# Nanobody substitutions against a tRNA-binding region

The target was a tRNA-binding region from Alphaproteobacteria.

Target sequence: MSEAATISWADFEKVDIRSGTIVEAVPFPEARKPAYKLKIDFGEKIGIKKSSAQITRHYTPEQLIGKQVMAVVNFPPRQIGPFMSEVLTLGMPDEDGEVVLAAIDKPVPNGGKLF

Starting nanobody, numbered sequentially along the chain: QVQLQESGGGLVQAGGSLRLSCAASGTDLSLNKTGWYRQAPGKERELVAGIKSSGRTDYADSVKGRFTISRDNAKNTVYLQMNSLKPEDTAVYYCAVKGFDYETMDANKYYWGQGTQVTVSS

The predicted pose of the binder on its target:
Amino acid sequence: MSEAATISWADFEKVDIRSGTIVEAVPFPEARKPAYKLKIDFGEKIGIKKSSAQITRHYTPEQLIGKQVMAVVNFPPRQIGPFMSEVLTLGMPDEDGEVVLAAIDKPVPNGGKLF
Amino acid sequence: QVQLQESGGGLVQAGGSLRLSCAASGTDLSLNKTGWYRQAPGKERELVAGIKSSGRTDYADSVKGRFTISRDNAKNTVYLQMNSLKPEDTAVYYCAVKGFDYETMDANKYYWGQGTQVTVSS
């Protein structure tokens, strides 16, 4: 058995992470915890995808529109009440455990693959 | 499979001291916000002391100056040193860590220990 902390290049490539631009952000009142419903544009091939993200502490909808983010696009969709979440918008916790988005530093085409 | 195990509770006279320990597995306490909470009979669970991933601490007003939270990163353990104990400190004390639940994609998941009883007699 290999060490639990190591992976192969083939393992890394299984996780399909793409750049996308948030084009819609609205409150998600049906969620059990504070969250937004997002629509994210991943370019022509992938299209616009929906995501639920618990990012209400640090972000307003106005700040989110036009922001380029990273998301995993190859998880099975997840039903959350009436909302189908299709991608996982990526982030990491600050010192208080509140989510800060993993964002794109300089503009890139939508649908770019993280390598 | 985050697991938290509290220890160090017991019966103590007013004015005495106790040190609680919370040993964690399945999560790295140095990367996560951790805290001690307590629940007295008939009362709601309340935060007693917290320690952020940065190491910054905060305390409930009722325990400030008497209780100290600390973390030993090598042992993945959080402590609560309780001094000058009062009968009103009697409660079950719980350790909790805030983390991410990958199964539900929940970034605001709290994991709780089973609790340890602290009883302060007058």
């Amino acid at each position: 058995m290999s060490e639990a902390a190591t992976i192969s290049w083939a393992d890394f490539e299984k996780v399909d992470i793409r750049s996308g631009t948030i084009v819609e952000a609205v409150p998600f009142p049906e969620a059990r915890k504070p969250a937004y419903k997002l629509k994210i544009d991943f370019g022509e091939k992938i299209g616009i995808k929906k995501s639920s993200a618990q990012i209400t502490r640090h972000y307003t909808p106005e700040q989110l529109i036009g922001k380029q983010v990273m998301a995993v696009v190859n998880f099975p969709p997840r039903q959350i009440g009436p909302f189908m979440s299709e991608v996982l918008t990526l982030g990491m916790p600050d010192e208080d455990g509140e989510v800060v988005l993993a964002a794109i530093d300089k503009p890139v085409p939508n649908g770019g693959k993280l390598f | 499979q985050v697991q938290l195990q509290e220890s160090g509770g017991g019966l103590v006279q007013a004015g005495g001291s106790l040190r609680l320990s919370c040993a964690a597995s399945g999560t790295d306490l140095s990367l996560n916000k951790t805290g001690w909470y307590r629940q007295a009979p008939g009362k709601e669970r309340e935060l007693v002391a917290g320690i952020k991933s940065s190491g910054r601490t905060d305390y409930a007003d009722s325990v400030k100056g008497r209780f100290t939270i600390s973390r030993d990163n090598a042992k993945n353990t959080v402590y609560l040193q309780m001094n000058s104990l009062k009968p009103e400190d009697t409660a079950v004390y719980y350790c909790a860590v805030k983390g991410f639940d990958y199964e539900t994609m929940d970034a605001n998941k709290y994991y709780w220990g089973q609790g340890t009883q602290v009883t302060v007699s007058s």

All structures, and all verdicts on whether binding rose, fell or held steady, were computed rather than measured.

## Ser53Asn, Ser54Phe, Asp106Tyr

With asparagine in place of Ser53, phenylalanine in place of Ser54 and tyrosine in place of Asp106, the predicted complex was far less stable than the starting baseline. No reliable pose emerged. In CDR2, Ser54 had hydrogen-bonded to target Glu95; in CDR3, Asp106 had formed a salt bridge with target Lys33. Neither aromatic replacement could reproduce its predecessor's interaction.

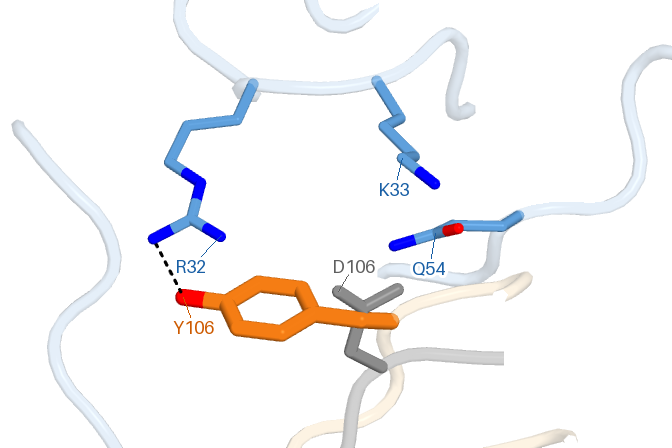
Asp106Tyr near target Arg32, Lys33 and Gln54, with the old side chain gray, the new orange and target residues blue. These views use one predicted model apiece and draw its polar contacts as dashes; the text follows the consensus of the predictions, so the two can differ.

## Lys98Ser, Asp106Thr, Asn108Ser

Following serine in place of both Lys98 and Asn108, and threonine in place of Asp106, the target was predicted to be bound far worse. The variant lacked a dependable pose. These small, neutral CDR3 residues could not preserve the salt bridges from Lys98 to target Glu98 and from Asp106 to target Lys33, a plausible cause.

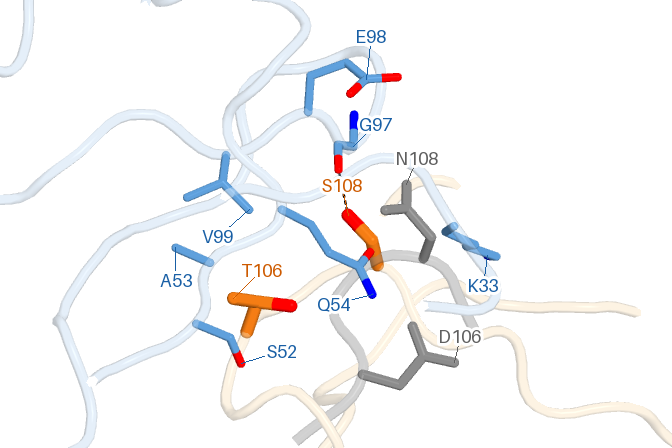
Asn108Ser and Asp106Thr near target Lys33, Gln54 and Gly97.

## Asn32Arg, Lys98Arg, Met105Phe

Arginine in place of both Asn32 and Lys98, with phenylalanine in place of Met105, was a roughly neutral change for predicted binding. Arg98 kept the salt bridge to target Glu98, while Phe105 retained methionine's packing against target Phe75 and Leu88 and added Arg78. Position 32 made no lasting contact either way. The baseline stood.

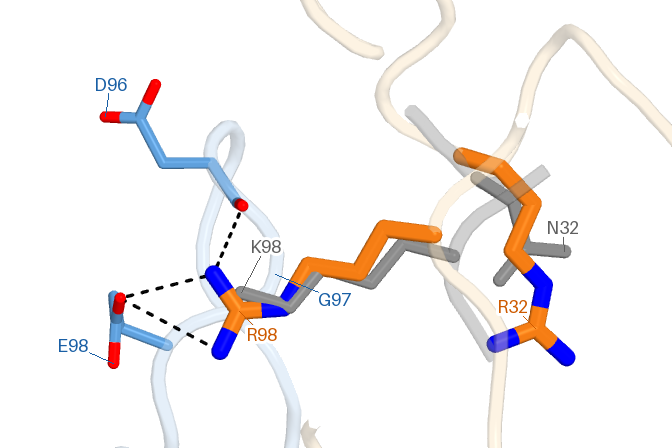
Lys98Arg and Asn32Arg with target Asp96, Gly97 and Glu98.

## Lys52Arg, Thr104Leu, Asn108Asp

Carrying arginine in place of Lys52, leucine in place of Thr104 and aspartate in place of Asn108, the binder was severely impaired in modelled binding. It could not be placed confidently. Lys52 had paired with target Asp96, and Asn108 had hydrogen-bonded to target Gln54. Aspartate at 108 may have brought unwelcome charge near target Glu98.

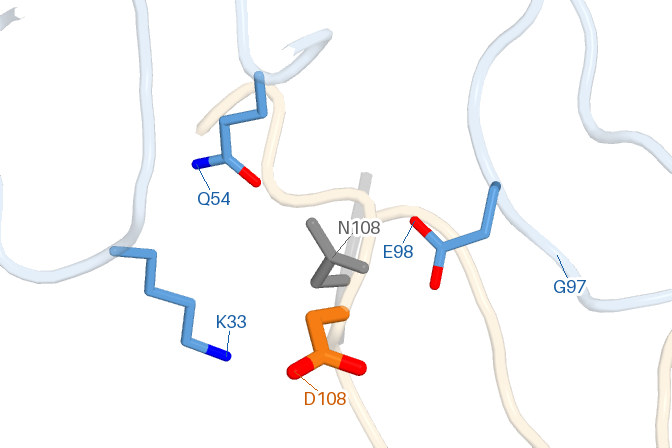
Asn108Asp near target Lys33, Gln54, Gly97 and Glu98.

## Lys52Arg, Ser53Asp, Thr104Tyr

Given arginine in place of Lys52, aspartate in place of Ser53 and tyrosine in place of Thr104, the binder formed a far less stable predicted complex. Its pose was uncertain. Ser53 had grazed target Asp94 and Glu95, where another carboxylate might be repelled, and tyrosine might have disturbed the backbone hydrogen bond from position 104 to target Arg78.

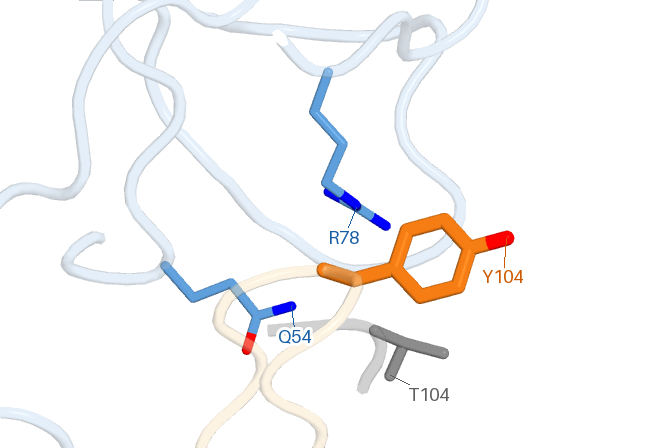
Thr104Tyr, overlaid on the earlier pose, near target Gln54 and Arg78.

## Lys33Ile, Ser54Thr, Asn108Gln

After isoleucine in place of Lys33, threonine in place of Ser54 and glutamine in place of Asn108, the target was predicted to be bound better. Ile33, in CDR1, still packed against target Asp96, and Thr54 kept the hydrogen bond to target Glu95. The longer Gln108 traded a side-chain hydrogen bond with target Gln54 for one with the Gly97 backbone, which binder Lys98 relinquished. No substitution could be credited alone, but together they became the baseline.

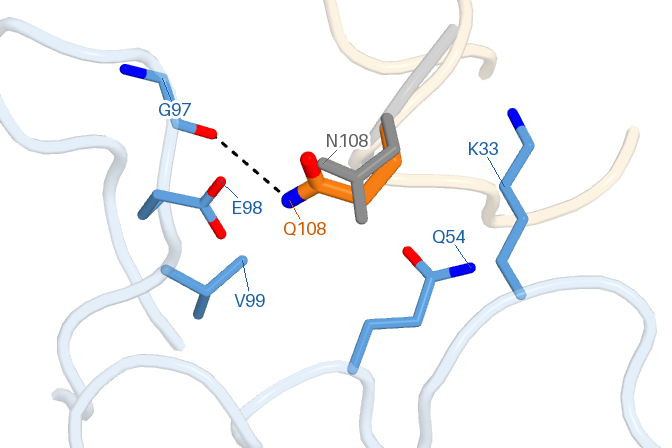
Asn108Gln near target Lys33, Gln54 and Gly97.

## Thr54Ser, Met105Gly, Ala107Val

Serine in place of Thr54, glycine in place of Met105 and valine in place of Ala107 were a major setback for predicted binding. No trustworthy pose remained. Glycine removed the side chain that had packed against target Phe75 and Leu88, while branched valine may have crowded the spot where Ala107's backbone bonded to target Gln54.

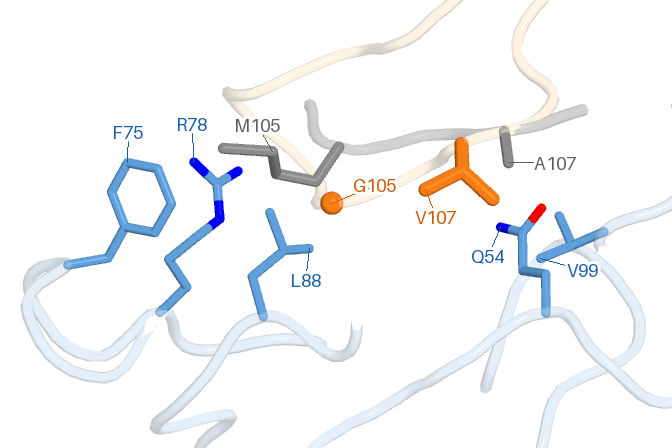
Ala107Val and Met105Gly near target Gln54, Phe75, Leu88 and Val99.

## Asp106Glu, Ala107Pro

With glutamate in place of Asp106 and proline in place of Ala107, the binder was impaired in predicted binding. Despite its unchanged charge, Glu106 lost the salt bridge to target Lys33, suggesting that length mattered. Pro107 packed against target Gln54 and Val99 but, lacking an amide hydrogen, gave up the backbone hydrogen bond to Gln54.

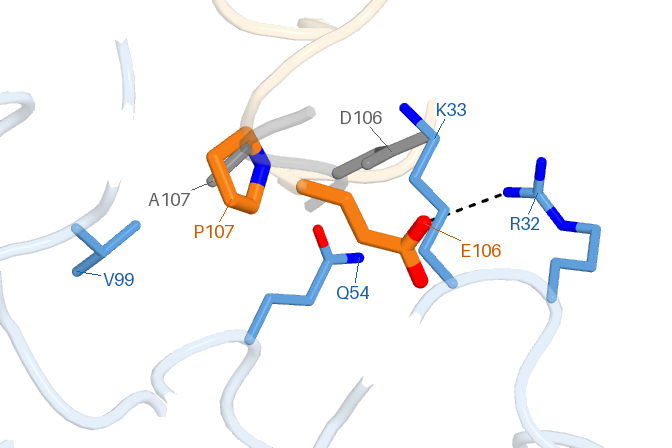
Asp106Glu and Ala107Pro near target Lys33, Gln54 and Val99.

## Asn32Arg, Met105Gly, Gln108Asn

Once the binder had arginine in place of Asn32, glycine in place of Met105 and asparagine in place of Gln108, the modelled complex was more stable. Arg32 only brushed target Pro93, and Asn108 retained hydrogen bonds to target Lys33 and Gly97. Methionine's packing vanished, but binder Tyr102 now lay against target Phe75 and Arg78, perhaps because glycine let the loop resettle. This variant became the baseline.

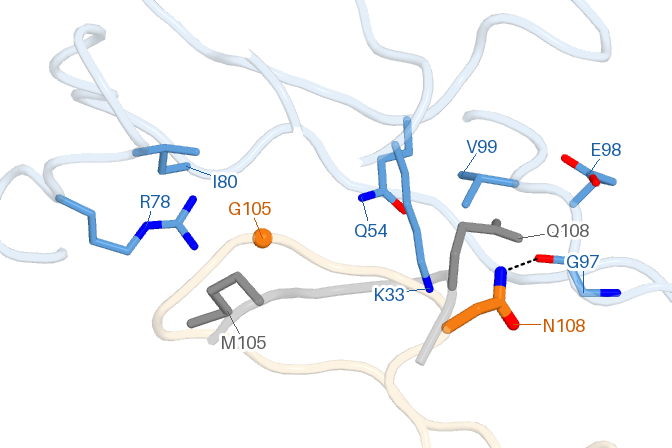
Gln108Asn and Met105Gly near target Lys33, Gln54, Arg78 and Gly97.

## Glu103Asn, Thr104Ile, Asn108Ser

Following asparagine in place of Glu103, isoleucine in place of Thr104 and serine in place of Asn108, predicted binding was far worse. The pose was unresolved. Glu103 and Thr104 had only skimmed target Arg78, so their contacts explained little; serine may have been too short to reach target Gly97.

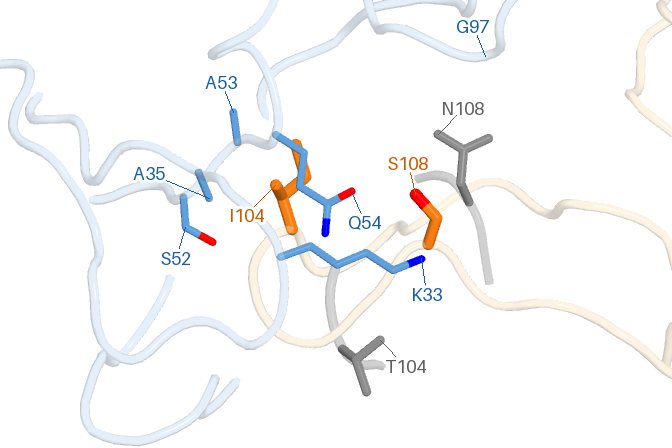
Thr104Ile and Asn108Ser, overlaid on the earlier pose, near target Lys33, Gln54 and Gly97.

## Leu31Tyr, Asp106Asn, Asn108Arg

Tyrosine in place of Leu31, asparagine in place of Asp106 and arginine in place of Asn108 set predicted binding back sharply. No convincing pose was found. Leu31 had made little contact, but Asn106 lacked the charge that had paired with target Lys33, and Arg108 may have repelled that same lysine.

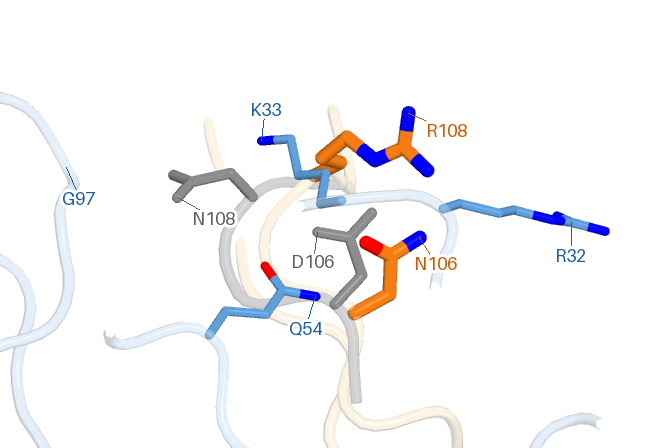
Asn108Arg and Asp106Asn near target Arg32, Lys33, Gln54 and Gly97.

## Ser53Thr, Thr104Tyr, Ala107Tyr

Carrying threonine in place of Ser53 and tyrosine in place of both Thr104 and Ala107, the binder was greatly impaired in computed binding. It had no credible pose. Ser53 and Thr104 had been peripheral, whereas Ala107's backbone had bonded to target Gln54, where a large ring probably fitted poorly.

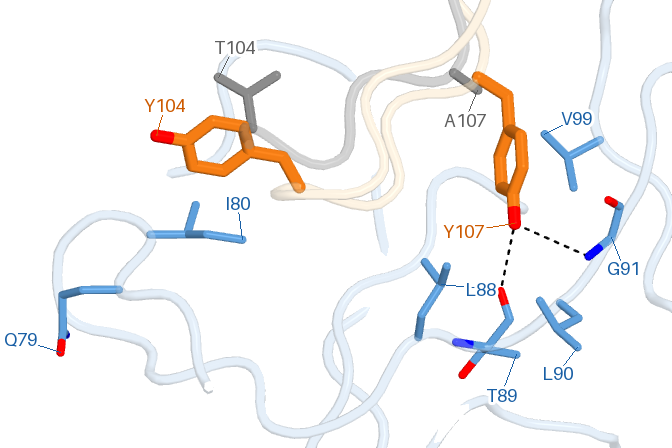
Ala107Tyr and Thr104Tyr near target Ile80, Leu88 and Val99.

## Gly105Lys, Asp106Arg

With lysine in place of Gly105 and arginine in place of Asp106, the predicted complex was much less stable. The binder could not be positioned reliably. Gly105 had bordered target Arg78 and Asp106 had paired with target Lys33, so both new positive charges probably faced repulsion.

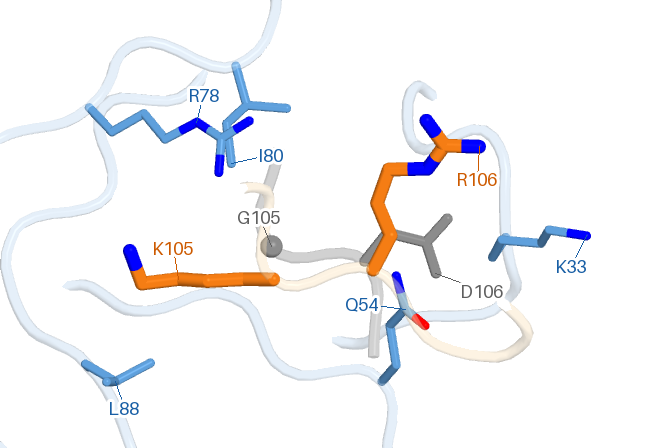
Asp106Arg and Gly105Lys near target Lys33, Gln54 and Arg78.

## Phe100Tyr, Tyr102Leu, Asn108Asp

After tyrosine in place of Phe100, leucine in place of Tyr102 and aspartate in place of Asn108, the target was predicted to be bound far worse. The model gave no firm pose. Leucine removed the ring lying against target Phe75 and Arg78, and aspartate could not donate asparagine's hydrogen bond to the target's Gly97 backbone.

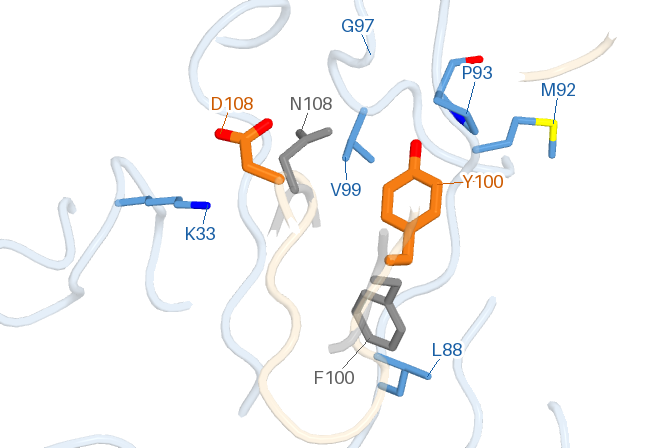
Asn108Asp and Phe100Tyr near target Lys33, Leu88 and Gly97.

## Tyr102Phe, Gly105Glu

Phenylalanine in place of Tyr102 and glutamate in place of Gly105 were an improvement for predicted binding. Phe102 preserved the packing against target Phe75 and Arg78, though not the backbone hydrogen bond to Arg78. Where glycine had offered almost nothing, Glu105 formed a salt bridge with target Arg78, hydrogen-bonded to target Ser52 and Ser85, and packed against Ile80. Binder Asp106 also regained its hydrogen bond to target Gln54. The glutamate seemed the likelier contributor, though it was not tested alone, and both entered the baseline.

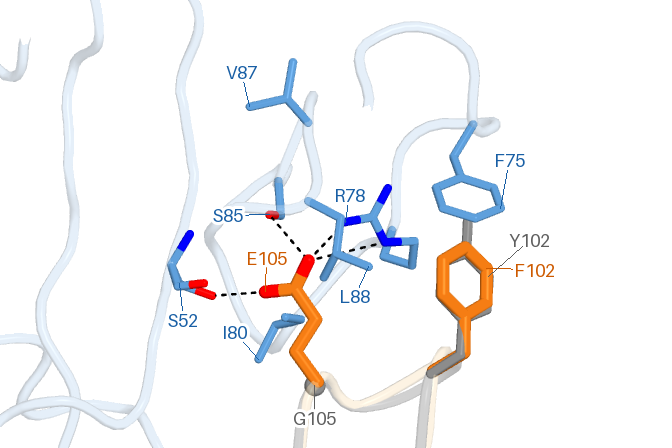
Gly105Glu and Tyr102Phe near target Ser52, Phe75, Arg78, Ile80 and Ser85.

## Ala107Ser, Asn108Gln, Lys109His

Bearing serine in place of Ala107, glutamine in place of Asn108 and histidine in place of Lys109, the binder was heavily impaired in predicted binding. Its placement was doubtful. Ala107 and Asn108 had held target Gln54, Lys33 and Gly97, while Lys109 had scarcely met the target. These contacts did not explain so large a loss.

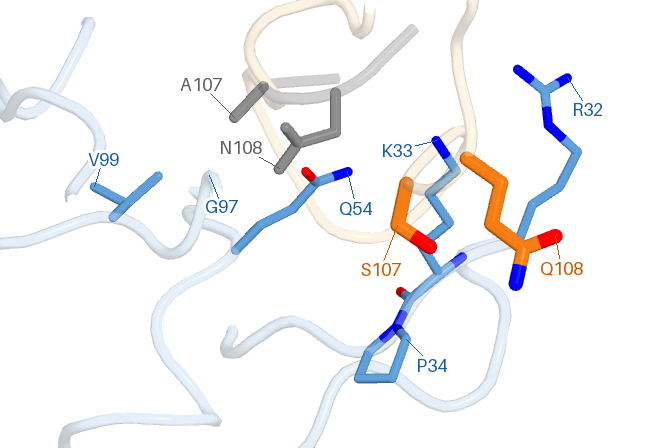
Asn108Gln and Ala107Ser, overlaid on the earlier pose, near target Lys33, Gln54 and Gly97.

## Phe102Arg, Glu105Ile

With arginine in place of Phe102 and isoleucine in place of Glu105, the modelled complex was far less stable. No pose was well supported. Isoleucine could not make glutamate's salt bridge or hydrogen bonds, and arginine put positive charge where a ring had lain against target Arg78, probably compounding the loss.

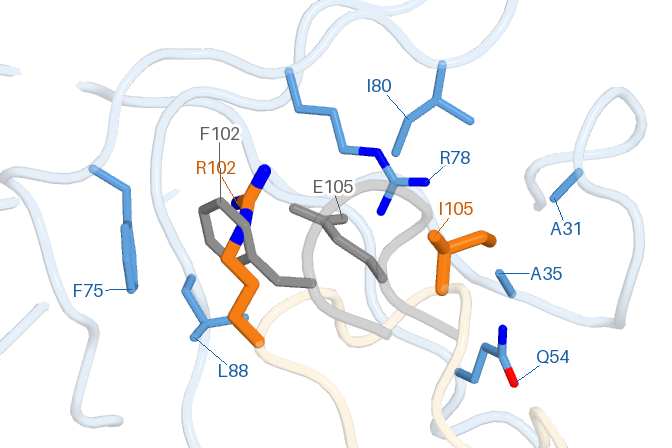
Glu105Ile and Phe102Arg near target Phe75, Arg78 and Ile80.

## Asp28Ile, Ala107Ser, Asn108Gln

Following isoleucine in place of Asp28, serine in place of Ala107 and glutamine in place of Asn108, the target was predicted to be bound worse. Position 28 made no steady contact either way. Ser107 and Gln108 kept the existing bonds and added hydrogen bonds to target Gln54 and Glu98, respectively, so the contacts did not account for the decline.

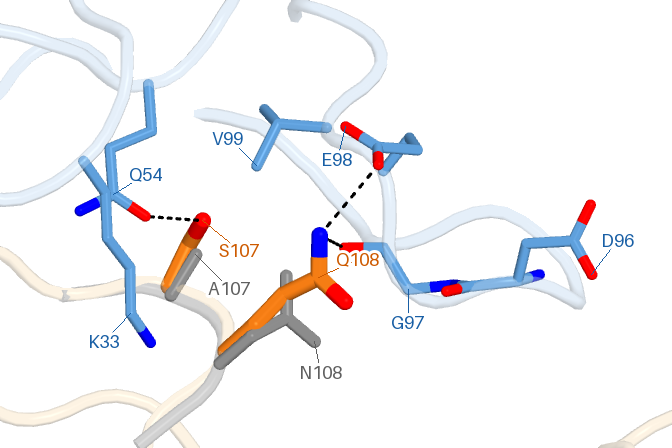
Asn108Gln and Ala107Ser near target Lys33, Gln54, Gly97 and Glu98.

## The final design and what the predictions favored

The best design was the variant that introduced Phe102 and Glu105, and it also carried Arg32, Ile33 and Thr54. Its interface was modelled confidently, and its predicted binding was far better than at the start.

Final sequence: QVQLQESGGGLVQAGGSLRLSCAASGTDLSLRITGWYRQAPGKERELVAGIKSTGRTDYADSVKGRFTISRDNAKNTVYLQMNSLKPEDTAVYYCAVKGFDFETEDANKYYWGQGTQVTVSS

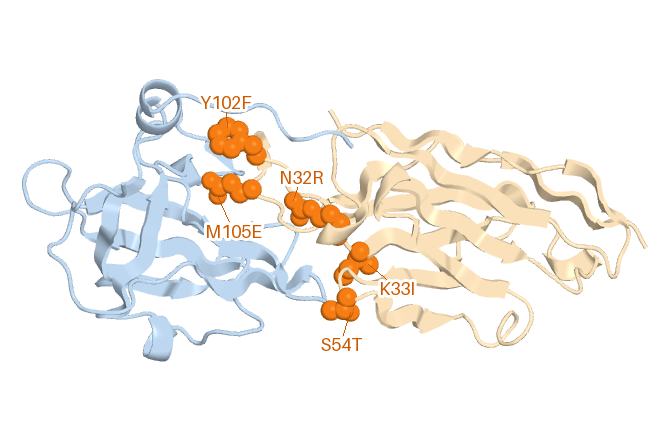
The final complex, with the target pale blue, the binder pale orange and side chains differing from the start as orange spheres.

The predictions favored matching the target's charges. Its acidic loop suited basic binder residues, Lys52 for target Asp96 and Arg56 for target Glu95, helped by a small hydroxyl side chain at 54 and packing from Ile33. Its basic residues suited acids in CDR3: Glu105 for target Arg78, and Asp106, at just that length, for target Lys33. Aromatic rings at binder positions 100 and 102 covered target Leu88 and Phe75. A compact alanine at 107 and an amide side chain at 108 supported hydrogen bonds to target Gln54, Lys33 and Gly97.

The predictions disfavored variants that replaced Asp106, put positive charge at 102 or 105, added bulk or proline at 107, or placed a charged residue or serine at 108. Because substitutions always came in groups, these preferences remained inferences.